# Mutations in a minibinder against a CR-type domain-containing protein

The target is a CR-type domain-containing protein from Methanosarcinales, possibly a single domain of it.

Target sequence: MGSISIVILEELGNQKYILKCAVCGGSGEMSRDHDGHSPYVICSVCYGRGKVLVEVSGSLPFVTCAVCNGSGEMSRDHDGHSPYVICSACLGVGAQPITGGMELIR

Starting binder sequence: DEEVYRFFVEQIEVFFERFERFLRRSRERGRLDEDNARLYKRLLIEILSRFNSFLRRSGYSKRFDLNVVRRESFRSEEDARRMRRRFRRLLRQ

Backbone model:
């Protein structure tokens, strides 16, 4: 397991789960305190809600997304300077089912 | 699916609360971060577009008119509140 926690907030049944948004850490906002220059921006993965809805077509448990290492975002040197550049493998969820796939409903 | 519908509605309501707060704080500071304002507007169009697609797949004929959003400049909290009232009016149809 990676060091980043996968947090299931609700299990709705029918293979639907509400997870804590990995990109913003549940806050709904992205902080840019590194340059002190940028205001907080709304998280584009969860639209400010701090949580996301997924529908699992595969099998549980959830495992850390190996591409982003659980952060939900892809690293970009100097390009946009934004931690909210979405990981294309997990679409910002930071996790995937252990087998098969999932759909991010948002 | 009723649970997905409710999730969309709650997500859009939270989004409006954040957008209204952003605009209110911008007025209090006496400046508007134009890049951030464009981001809020783009994301509003995205989430409402996704809601329209969900409504279509679910058999509803009603749609939120995205051109109303595109024409709005969103310079003040009241602009966002007016748009939010339009959204709520759609829900009642």
């Amino acid at each position: 397991m990676g060091s980043i926690s996968i947090v299931i907030l609700e299990e709705l049944g029918n293979q639907k789960y509400i997870l804590k948004c990995a990109v913003c850490g549940g806050s709904g906002e992205m902080s840019r305190d590194h340059d002190g220059h940028s205001p907080y921006v709304i998280c584009s993965v969860c639209y400010g809600r701090g949580k996301v809805l997924v529908e699992v077509s595969g099998s549980l448990p959830f495992v850390t997304c190996a591409v982003c290492n659980g952060s939900g975002e892809m690293s970009r040197d100097h390009d946009g300077h934004s931690p909210y550049v979405i990981c294309s493998a997990c679409l910002g969820v930071g996790a995937q089912p252990i087998t098969g796939g999932m759909e991010l409903i948002r | 699916d009723e649970e997905v519908y409710r999730f969309f509605v709650e997500q859009i309501e939270v989004f409006f609360e954040r957008f209204e707060r952003f605009l209110r704080r911008s007025r209090e500071r006496g400046r508007l971060d134009e890049d951030n304002a464009r981001l809020y507007k783009r994301l509003l169009i995205e989430i409402l577009s996704r809601f329209n697609s969900f409504l279509r797949r679910s058999g509803y004929s009603k749609r939120f008119d995205l051109n109303v959003v595109r024409r709005e400049s969103f310079r003040s909290e009241e602009d966002a509140r007016r748009m939010r009232r339009r959204f709520r009016r759609l829900l009642r149809q």

All structures and outcomes described here are computational predictions, and none has been tested experimentally.

## F15Y

The F15Y variant, in binder helix 1, scores below the starting design, which remains the parent sequence. Binder Phe15 lies against target Ile42 and Tyr47, and tyrosine keeps both contacts, while target Arg106 trades its contact with binder Phe7 for one with Phe8. The added hydroxyl may be costly to bury on this largely nonpolar patch without a hydrogen-bond partner.

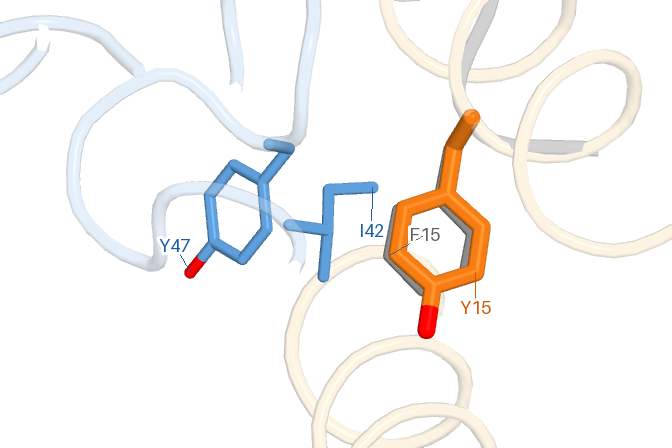
F15Y beside target Ile42 and Tyr47, with the old side chain in gray, the new one in orange and target residues in blue. Each close-up shows one of several predicted models, with close polar atoms joined by dashes; a bond that most other predictions lack is treated as absent in the text.

## F8L

Computed binding goes up with F8L in helix 1, and the mutation enters the parent sequence. Binder Phe8 only grazes target Ile105, and Leu8 has no persistent contact with the target. No new interaction explains the gain, although a smaller side chain with good helix propensity may fit the edge of the interface more easily.

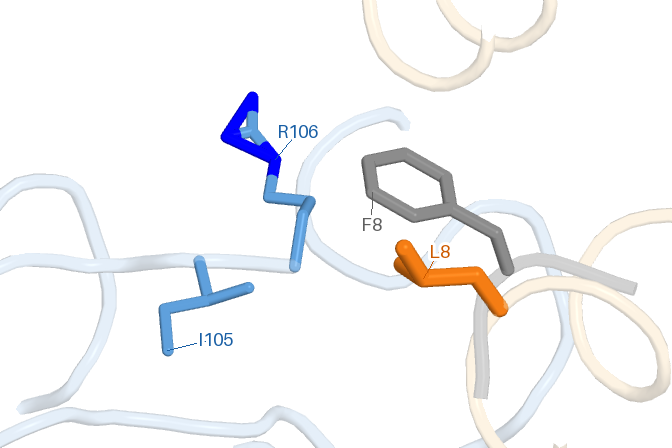
F8L, shown with target Ile105 and Arg106.

## Q11D

With Q11D in helix 1, the variant scores far below the parent sequence and is discarded. Binder Gln11 rests against target Tyr47 and Arg106 and forms a hydrogen bond to the Arg106 backbone. The variant cannot be placed reliably on the target. Aspartate is shorter, charged and unable to donate a side-chain hydrogen bond, so it probably fits this site poorly despite the target arginines nearby.

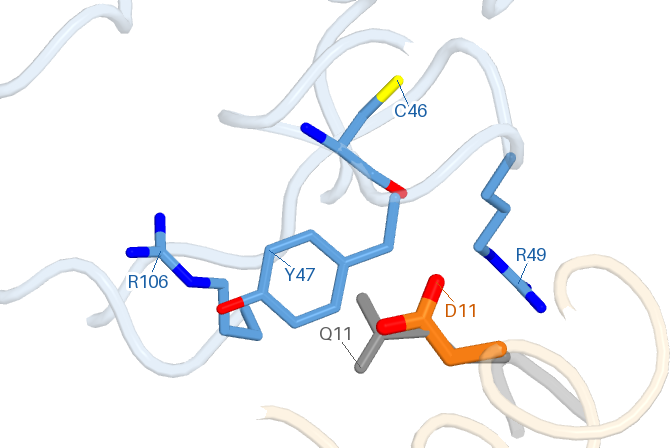
Q11D among target Cys46, Tyr47, Arg49 and Arg106.

## R50Q

The helix 2 mutation R50Q raises computed binding and is carried forward. Binder Arg50 hydrogen-bonds to target Tyr47 but holds its positive charge close to target Arg106. Gln50 keeps the hydrogen bond and the packing against Arg106 without that charge, so relief of repulsion may contribute in this sequence.

The surroundings also adjust. Binder Leu8 now meets target Arg106 and binder Glu46 meets target Tyr47, while Arg106 loses its contact with binder Phe7 and its backbone hydrogen bond with binder Gln11.

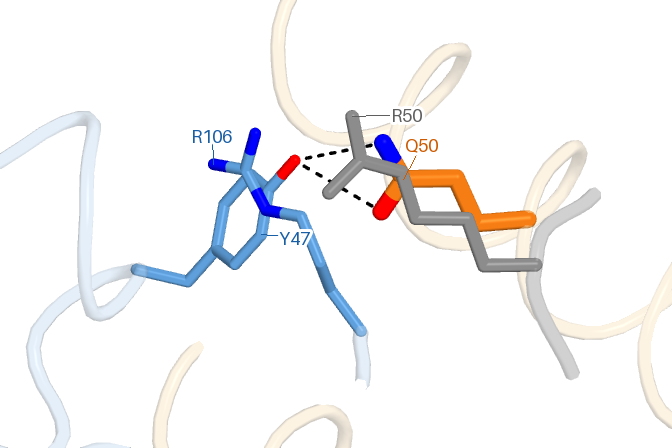
R50Q next to target Tyr47 and Arg106.

## R31E

R31E, in a binder loop, leaves computed binding essentially unchanged and is not kept. Neither Arg31 nor Glu31 engages the target consistently, which probably explains why the charge reversal is tolerated. Binder Glu10 gains a contact with target Arg49, without evident benefit.

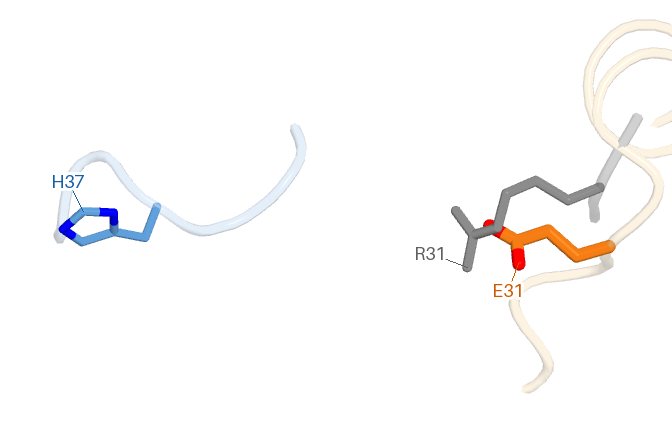
R31E, shown with target His37.

## R6E, F7W and L39V

The variant combining R6E and F7W in helix 1 with L39V in helix 2 scores above the parent sequence, and all three mutations are carried forward. Binder position 6 has no lasting target contact before or after. Like Phe7, binder Trp7 sits against target Ile18, Arg49, Lys51, Val52 and Leu53, with a backbone hydrogen bond to Arg49. Its larger ring may cover this surface more fully.

Binder Val39 retains the contact with target Val41 and adds one with target Arg32, which also gains packing and a salt bridge with binder Asp35. Binder Val4 loses its contact with target Leu53. Either region could supply the improvement, and no single mutation can be credited.

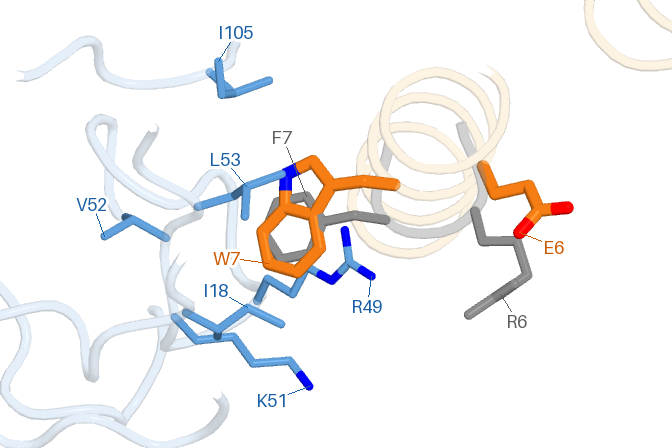
F7W and R6E, with target Ile18, Arg49, Lys51, Val52, Leu53 and Ile105.

## E10K

The helix 1 variant E10K scores level with the parent sequence, so Glu10 stays. Both glutamate and lysine at this binder position lie against target Arg49. The indifference to charge suggests that the contact depends mostly on the aliphatic part of the side chain, or contributes little.

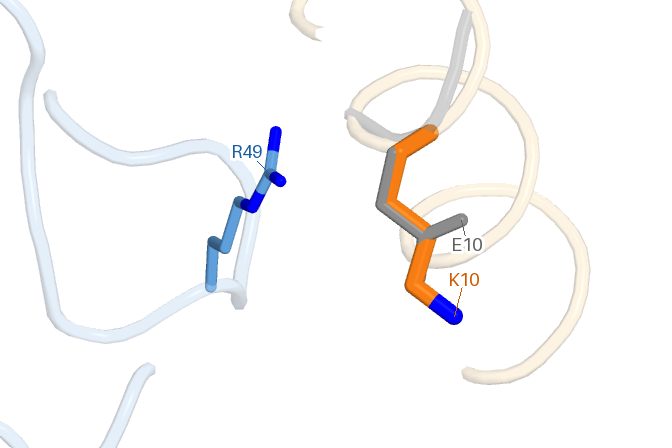
E10K alongside target Arg49.

## Q11F

Computed binding falls sharply with Q11F, and the parent sequence is retained. Binder Gln11 contacts target Tyr47, whereas the variant has no dependable docked arrangement from which to read contacts. A rigid aromatic ring may be too bulky here, and it lacks the polar amide of glutamine.

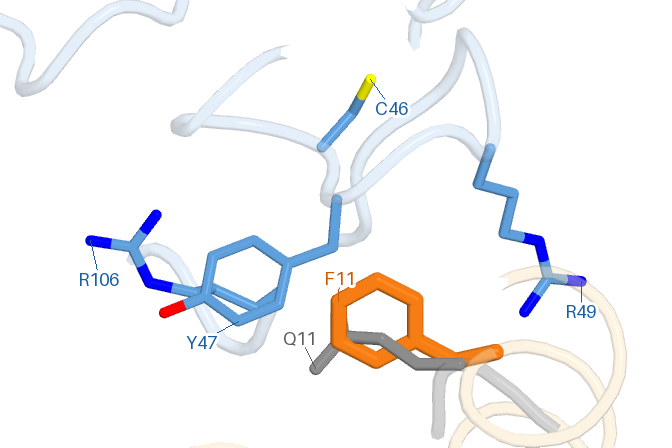
Q11F, shown with target Cys46, Tyr47, Arg49 and Arg106.

## V14S

V14S, in helix 1, scores below the parent sequence and is dropped. Binder Val14 packs against target Arg49, which the smaller Ser14 hardly reaches. Target Arg49 also loses its contact with binder Glu10, and target Arg32 loses its packing and salt bridge with binder Asp35.

New salt bridges, from binder Glu3 to target Lys16 and from binder Glu46 to target Arg106, do not compensate, nor does a contact between binder Gln11 and target Arg49. Valine probably gives the arginine's hydrocarbon stem a nonpolar support that serine cannot.

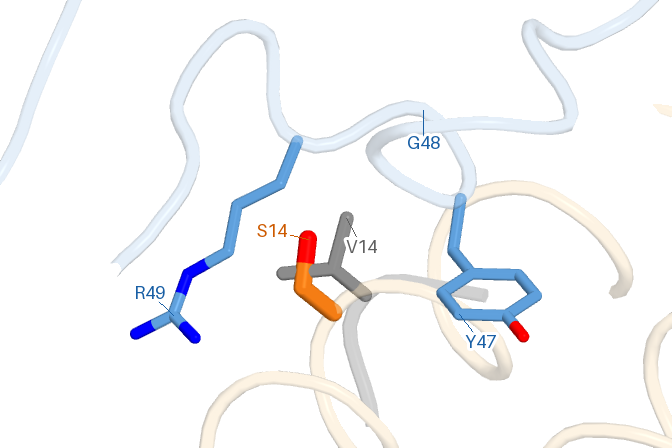
V14S near target Tyr47, Gly48 and Arg49.

## Q11M

The Q11M variant scores far below the parent sequence, and Gln11 is kept. Binder Met11 preserves the contact with target Tyr47 and reaches target Arg106, whose backbone now hydrogen-bonds to binder Trp7 as the two residues come together. Meanwhile, binder Leu8 separates from Arg106 and binder Glu46 stops packing against Tyr47.

These exchanges do not explain so large a drop. Because acidic, aromatic and flexible nonpolar replacements all fare badly, the site appears to need glutamine's combination of length and neutral polarity.

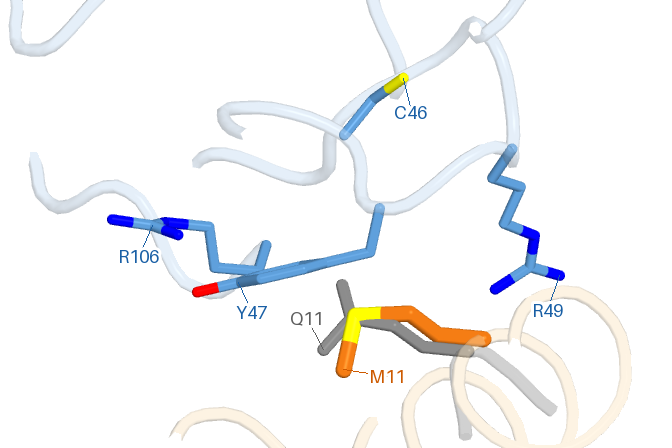
Q11M among target Cys46, Tyr47, Arg49 and Arg106.

## L8Y, D35E and Q50R

Together, L8Y in helix 1 and D35E and Q50R in helix 2 lower computed binding, and none is adopted. Binder Tyr8 touches target Ile105 as well as Arg106, and binder Glu35 maintains the salt bridge with target Arg32. Binder Arg50 keeps the hydrogen bond to target Tyr47 but returns a positive charge beside target Arg106, which gains a salt bridge with binder Glu46. Bulk at position 8 or repulsion at position 50 could be responsible, but this variant does not separate the mutations.

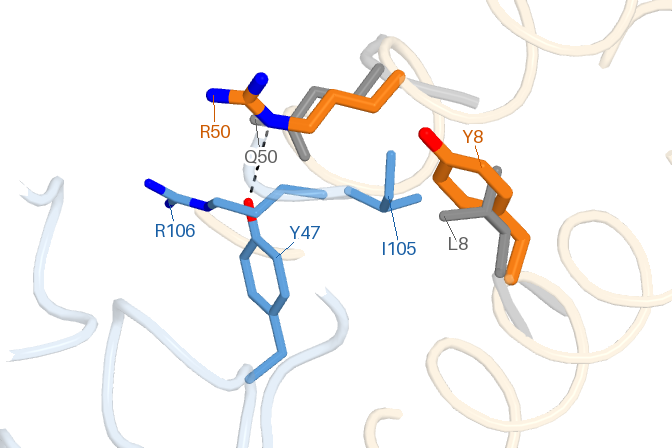
Q50R and L8Y, with target Tyr47, Ile105 and Arg106.

## Q50R

On its own, Q50R makes no appreciable difference to computed binding, and the parent sequence keeps Gln50. Either binder residue hydrogen-bonds to target Tyr47 and lies against target Arg106, although arginine brings like charges together. The earlier advantage of glutamine therefore seems to depend on the surrounding sequence, and Q50R alone is unlikely to account for the preceding decline.

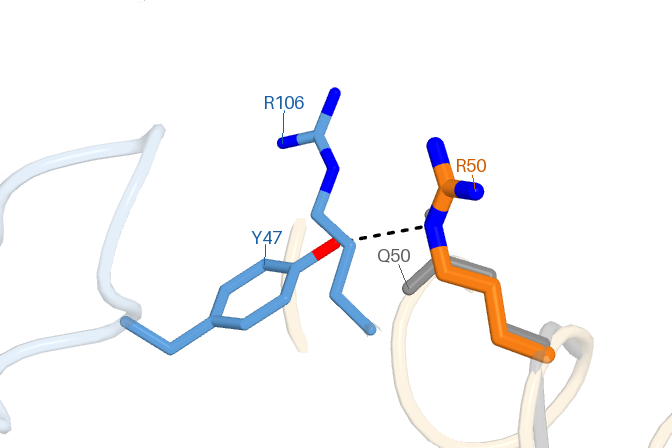
Q50R next to target Tyr47 and Arg106.

## V39Y, Q50R and A80V

A variant carrying V39Y and Q50R in helix 2 and A80V in helix 4 scores below the parent sequence and is set aside. Binder Tyr39 still meets target Arg32 and Val41 and adds a hydrogen bond to the backbone of target Ile42. However, Arg32 loses its salt bridge with binder Asp33 and its packing with binder Asp35, and binder Arg50 makes no hydrogen bond to target Tyr47.

Target Arg106 gains backbone hydrogen bonds with binder Trp7 and Gln11 but parts from binder Leu8. Binder position 80 stays off the interface. Tyrosine may crowd the acidic residues around target Arg32, though an effect of Val80 on the fold cannot be excluded.

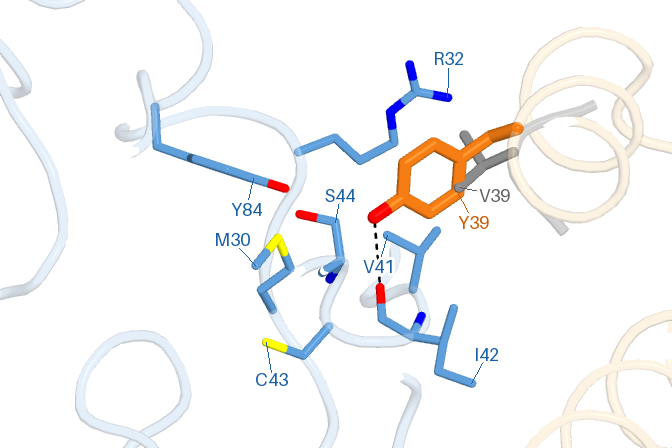
V39Y with nearby target residues, including Arg32, Val41 and Ile42.

## W7I

W7I sends computed binding steeply down, so Trp7 remains. Binder Ile7 holds on to target Leu53 alone, giving up Ile18, Arg49, Lys51 and Val52 along with the backbone hydrogen bond to Arg49. Binder Gln11 gains contacts with target Arg49 and Arg106, but binder Leu8, Glu46 and Gln50 all lose packing against the target. A short, branched side chain seems unable to span the surface that an aromatic ring covers.

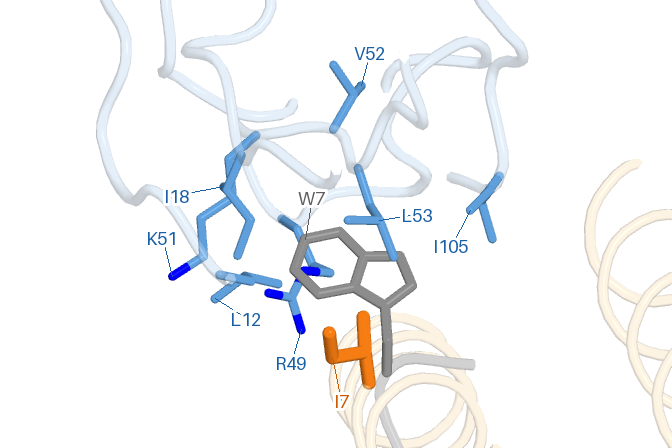
W7I with target residues including Ile18, Arg49, Lys51, Val52 and Leu53.

## V14Q, D33Q and E46M

The combination of V14Q in helix 1, D33Q in a loop and E46M in helix 2 scores far below the parent sequence and is rejected. In the parent sequence, binder Val14 supports target Arg49, binder Asp33 pairs with target Arg32, and binder Glu46 both packs against and hydrogen-bonds to target Tyr47. The variant's position on the target is uncertain. Losing a compact nonpolar group, a salt bridge or a hydrogen bond could each matter, and their shares cannot be resolved.

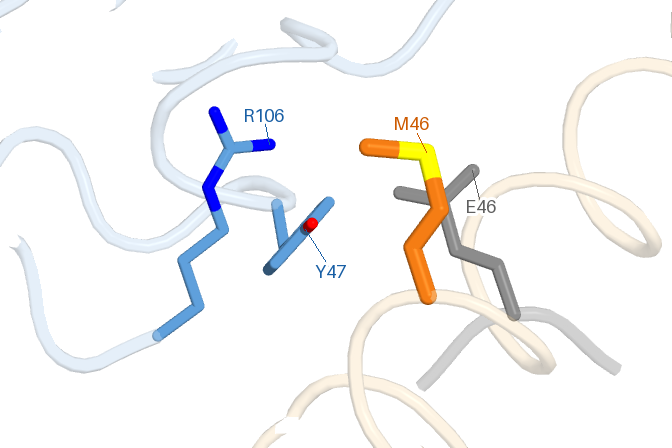
E46M beside target Tyr47 and Arg106.

## D35E

Computed binding holds steady with D35E alone, and Asp35 is retained. Binder Glu35 reproduces the packing and salt bridge with target Arg32, which also gains packing with binder Asn36. Either length of acidic side chain appears acceptable. With D35E and Q50R each neutral alone, L8Y becomes the likelier cause of their joint decline, unless the mutations interact.

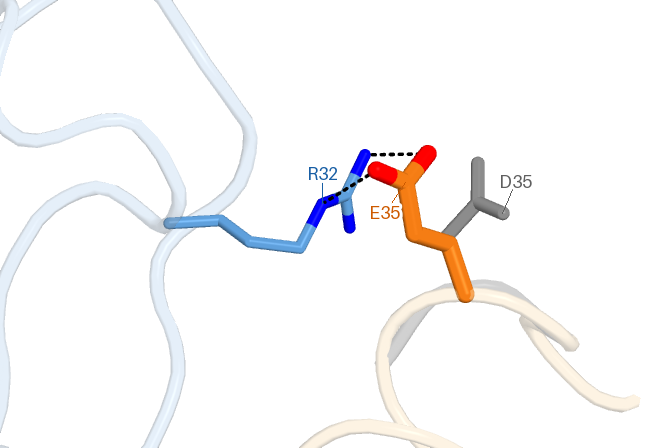
D35E alongside target Arg32.

## E6R, L8Y and S73E

With E6R and L8Y in helix 1 and S73E in a loop, computed binding goes down, and the parent sequence stands. Binder positions 6 and 73 have no stable target contacts in either form. Binder Tyr8 again reaches target Ile105 in addition to Arg106, while binder Glu10 loses its contact with target Arg49. The result fits the earlier benefit of removing an aromatic ring at position 8, although the accompanying charge changes may also contribute.

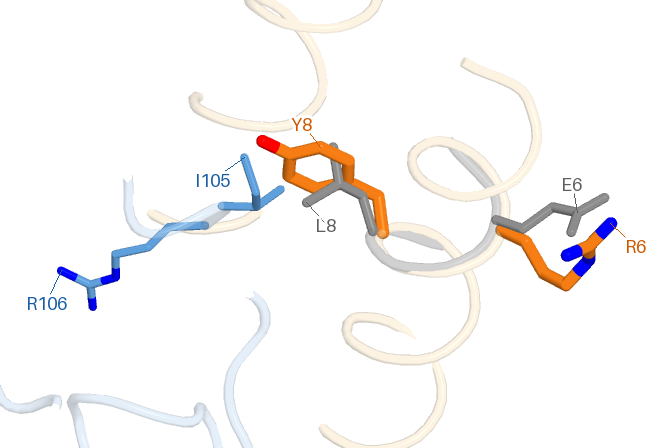
L8Y and E6R, with target Ile105 and Arg106.

## D1F, W7L and D35W

The variant with D1F at the N terminus, W7L in helix 1 and D35W in helix 2 scores far below the parent sequence and is not kept. No trustworthy placement on the target emerges. The mutations remove the carboxylates that pair with target Lys16 and Arg32, as well as the ring that spans target Ile18 through to the patch at Arg49, Lys51, Val52 and Leu53. The W7I result makes loss of the ring a plausible cause, but the individual effects are not isolated.

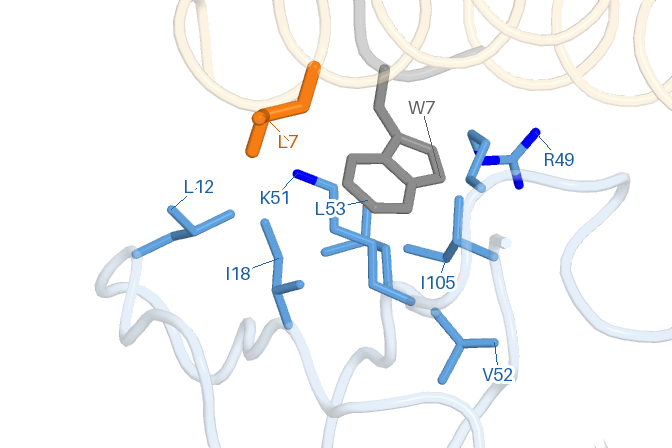
W7L with target residues including Ile18, Arg49, Lys51, Val52 and Leu53.

## Final design: R6E, F7W, F8L, L39V and R50Q

The best design carries R6E, F7W, F8L, L39V and R50Q. It scores far above the starting design, and its interface is predicted with confidence.

Final binder sequence: DEEVYEWLVEQIEVFFERFERFLRRSRERGRLDEDNARVYKRLLIEILSQFNSFLRRSGYSKRFDLNVVRRESFRSEEDARRMRRRFRRLLRQ

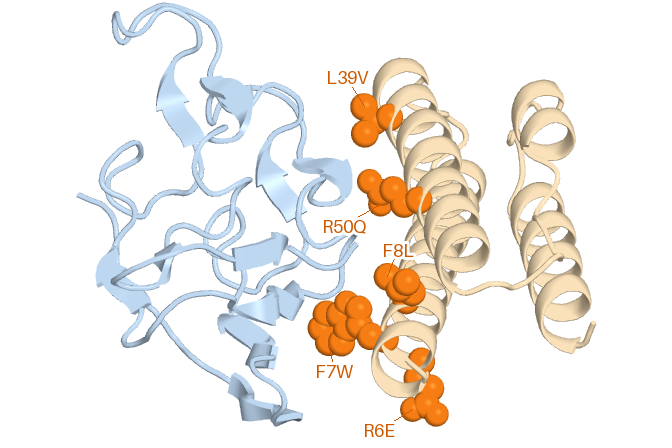
The final complex, with the target in pale blue, the binder in pale orange and side chains that differ from the start as orange spheres.

On binder helix 1, the predictions favor an aromatic residue at position 7, covering target Ile18, Arg49, Lys51, Val52 and Leu53, and glutamine at position 11, against target Tyr47. They prefer nonpolar valine to serine at position 14, phenylalanine to tyrosine at position 15, and leucine to an aromatic ring at position 8. Binder Arg18 forms a salt bridge with target Glu29 and hydrogen bonds to the backbones of target Ser27 and Gly48, but no variant tests it.

In the following loop and helix 2, the best-scoring arrangement surrounds target Arg32 with binder Asp33, either acidic residue at position 35 and a compact Val39. Binder Asn36 and Tyr40 meet target Val41, while binder Leu43, Glu46, Ile47 and Gln50 gather around target Tyr47. Support for most of these choices comes from modelled contacts or combined mutations. At position 50, beside target Arg106, neutral glutamine scores above or level with arginine, depending on the sequence.

Charge reversal is tolerated at binder positions 10 and 31. The predictions disfavor replacing Gln11, exchanging the ring at position 7 for an aliphatic side chain, and introducing a hydroxyl at position 14 or 15. Less certainly, they also disfavor tyrosine at position 8 or 39, even though it adds contacts with the target.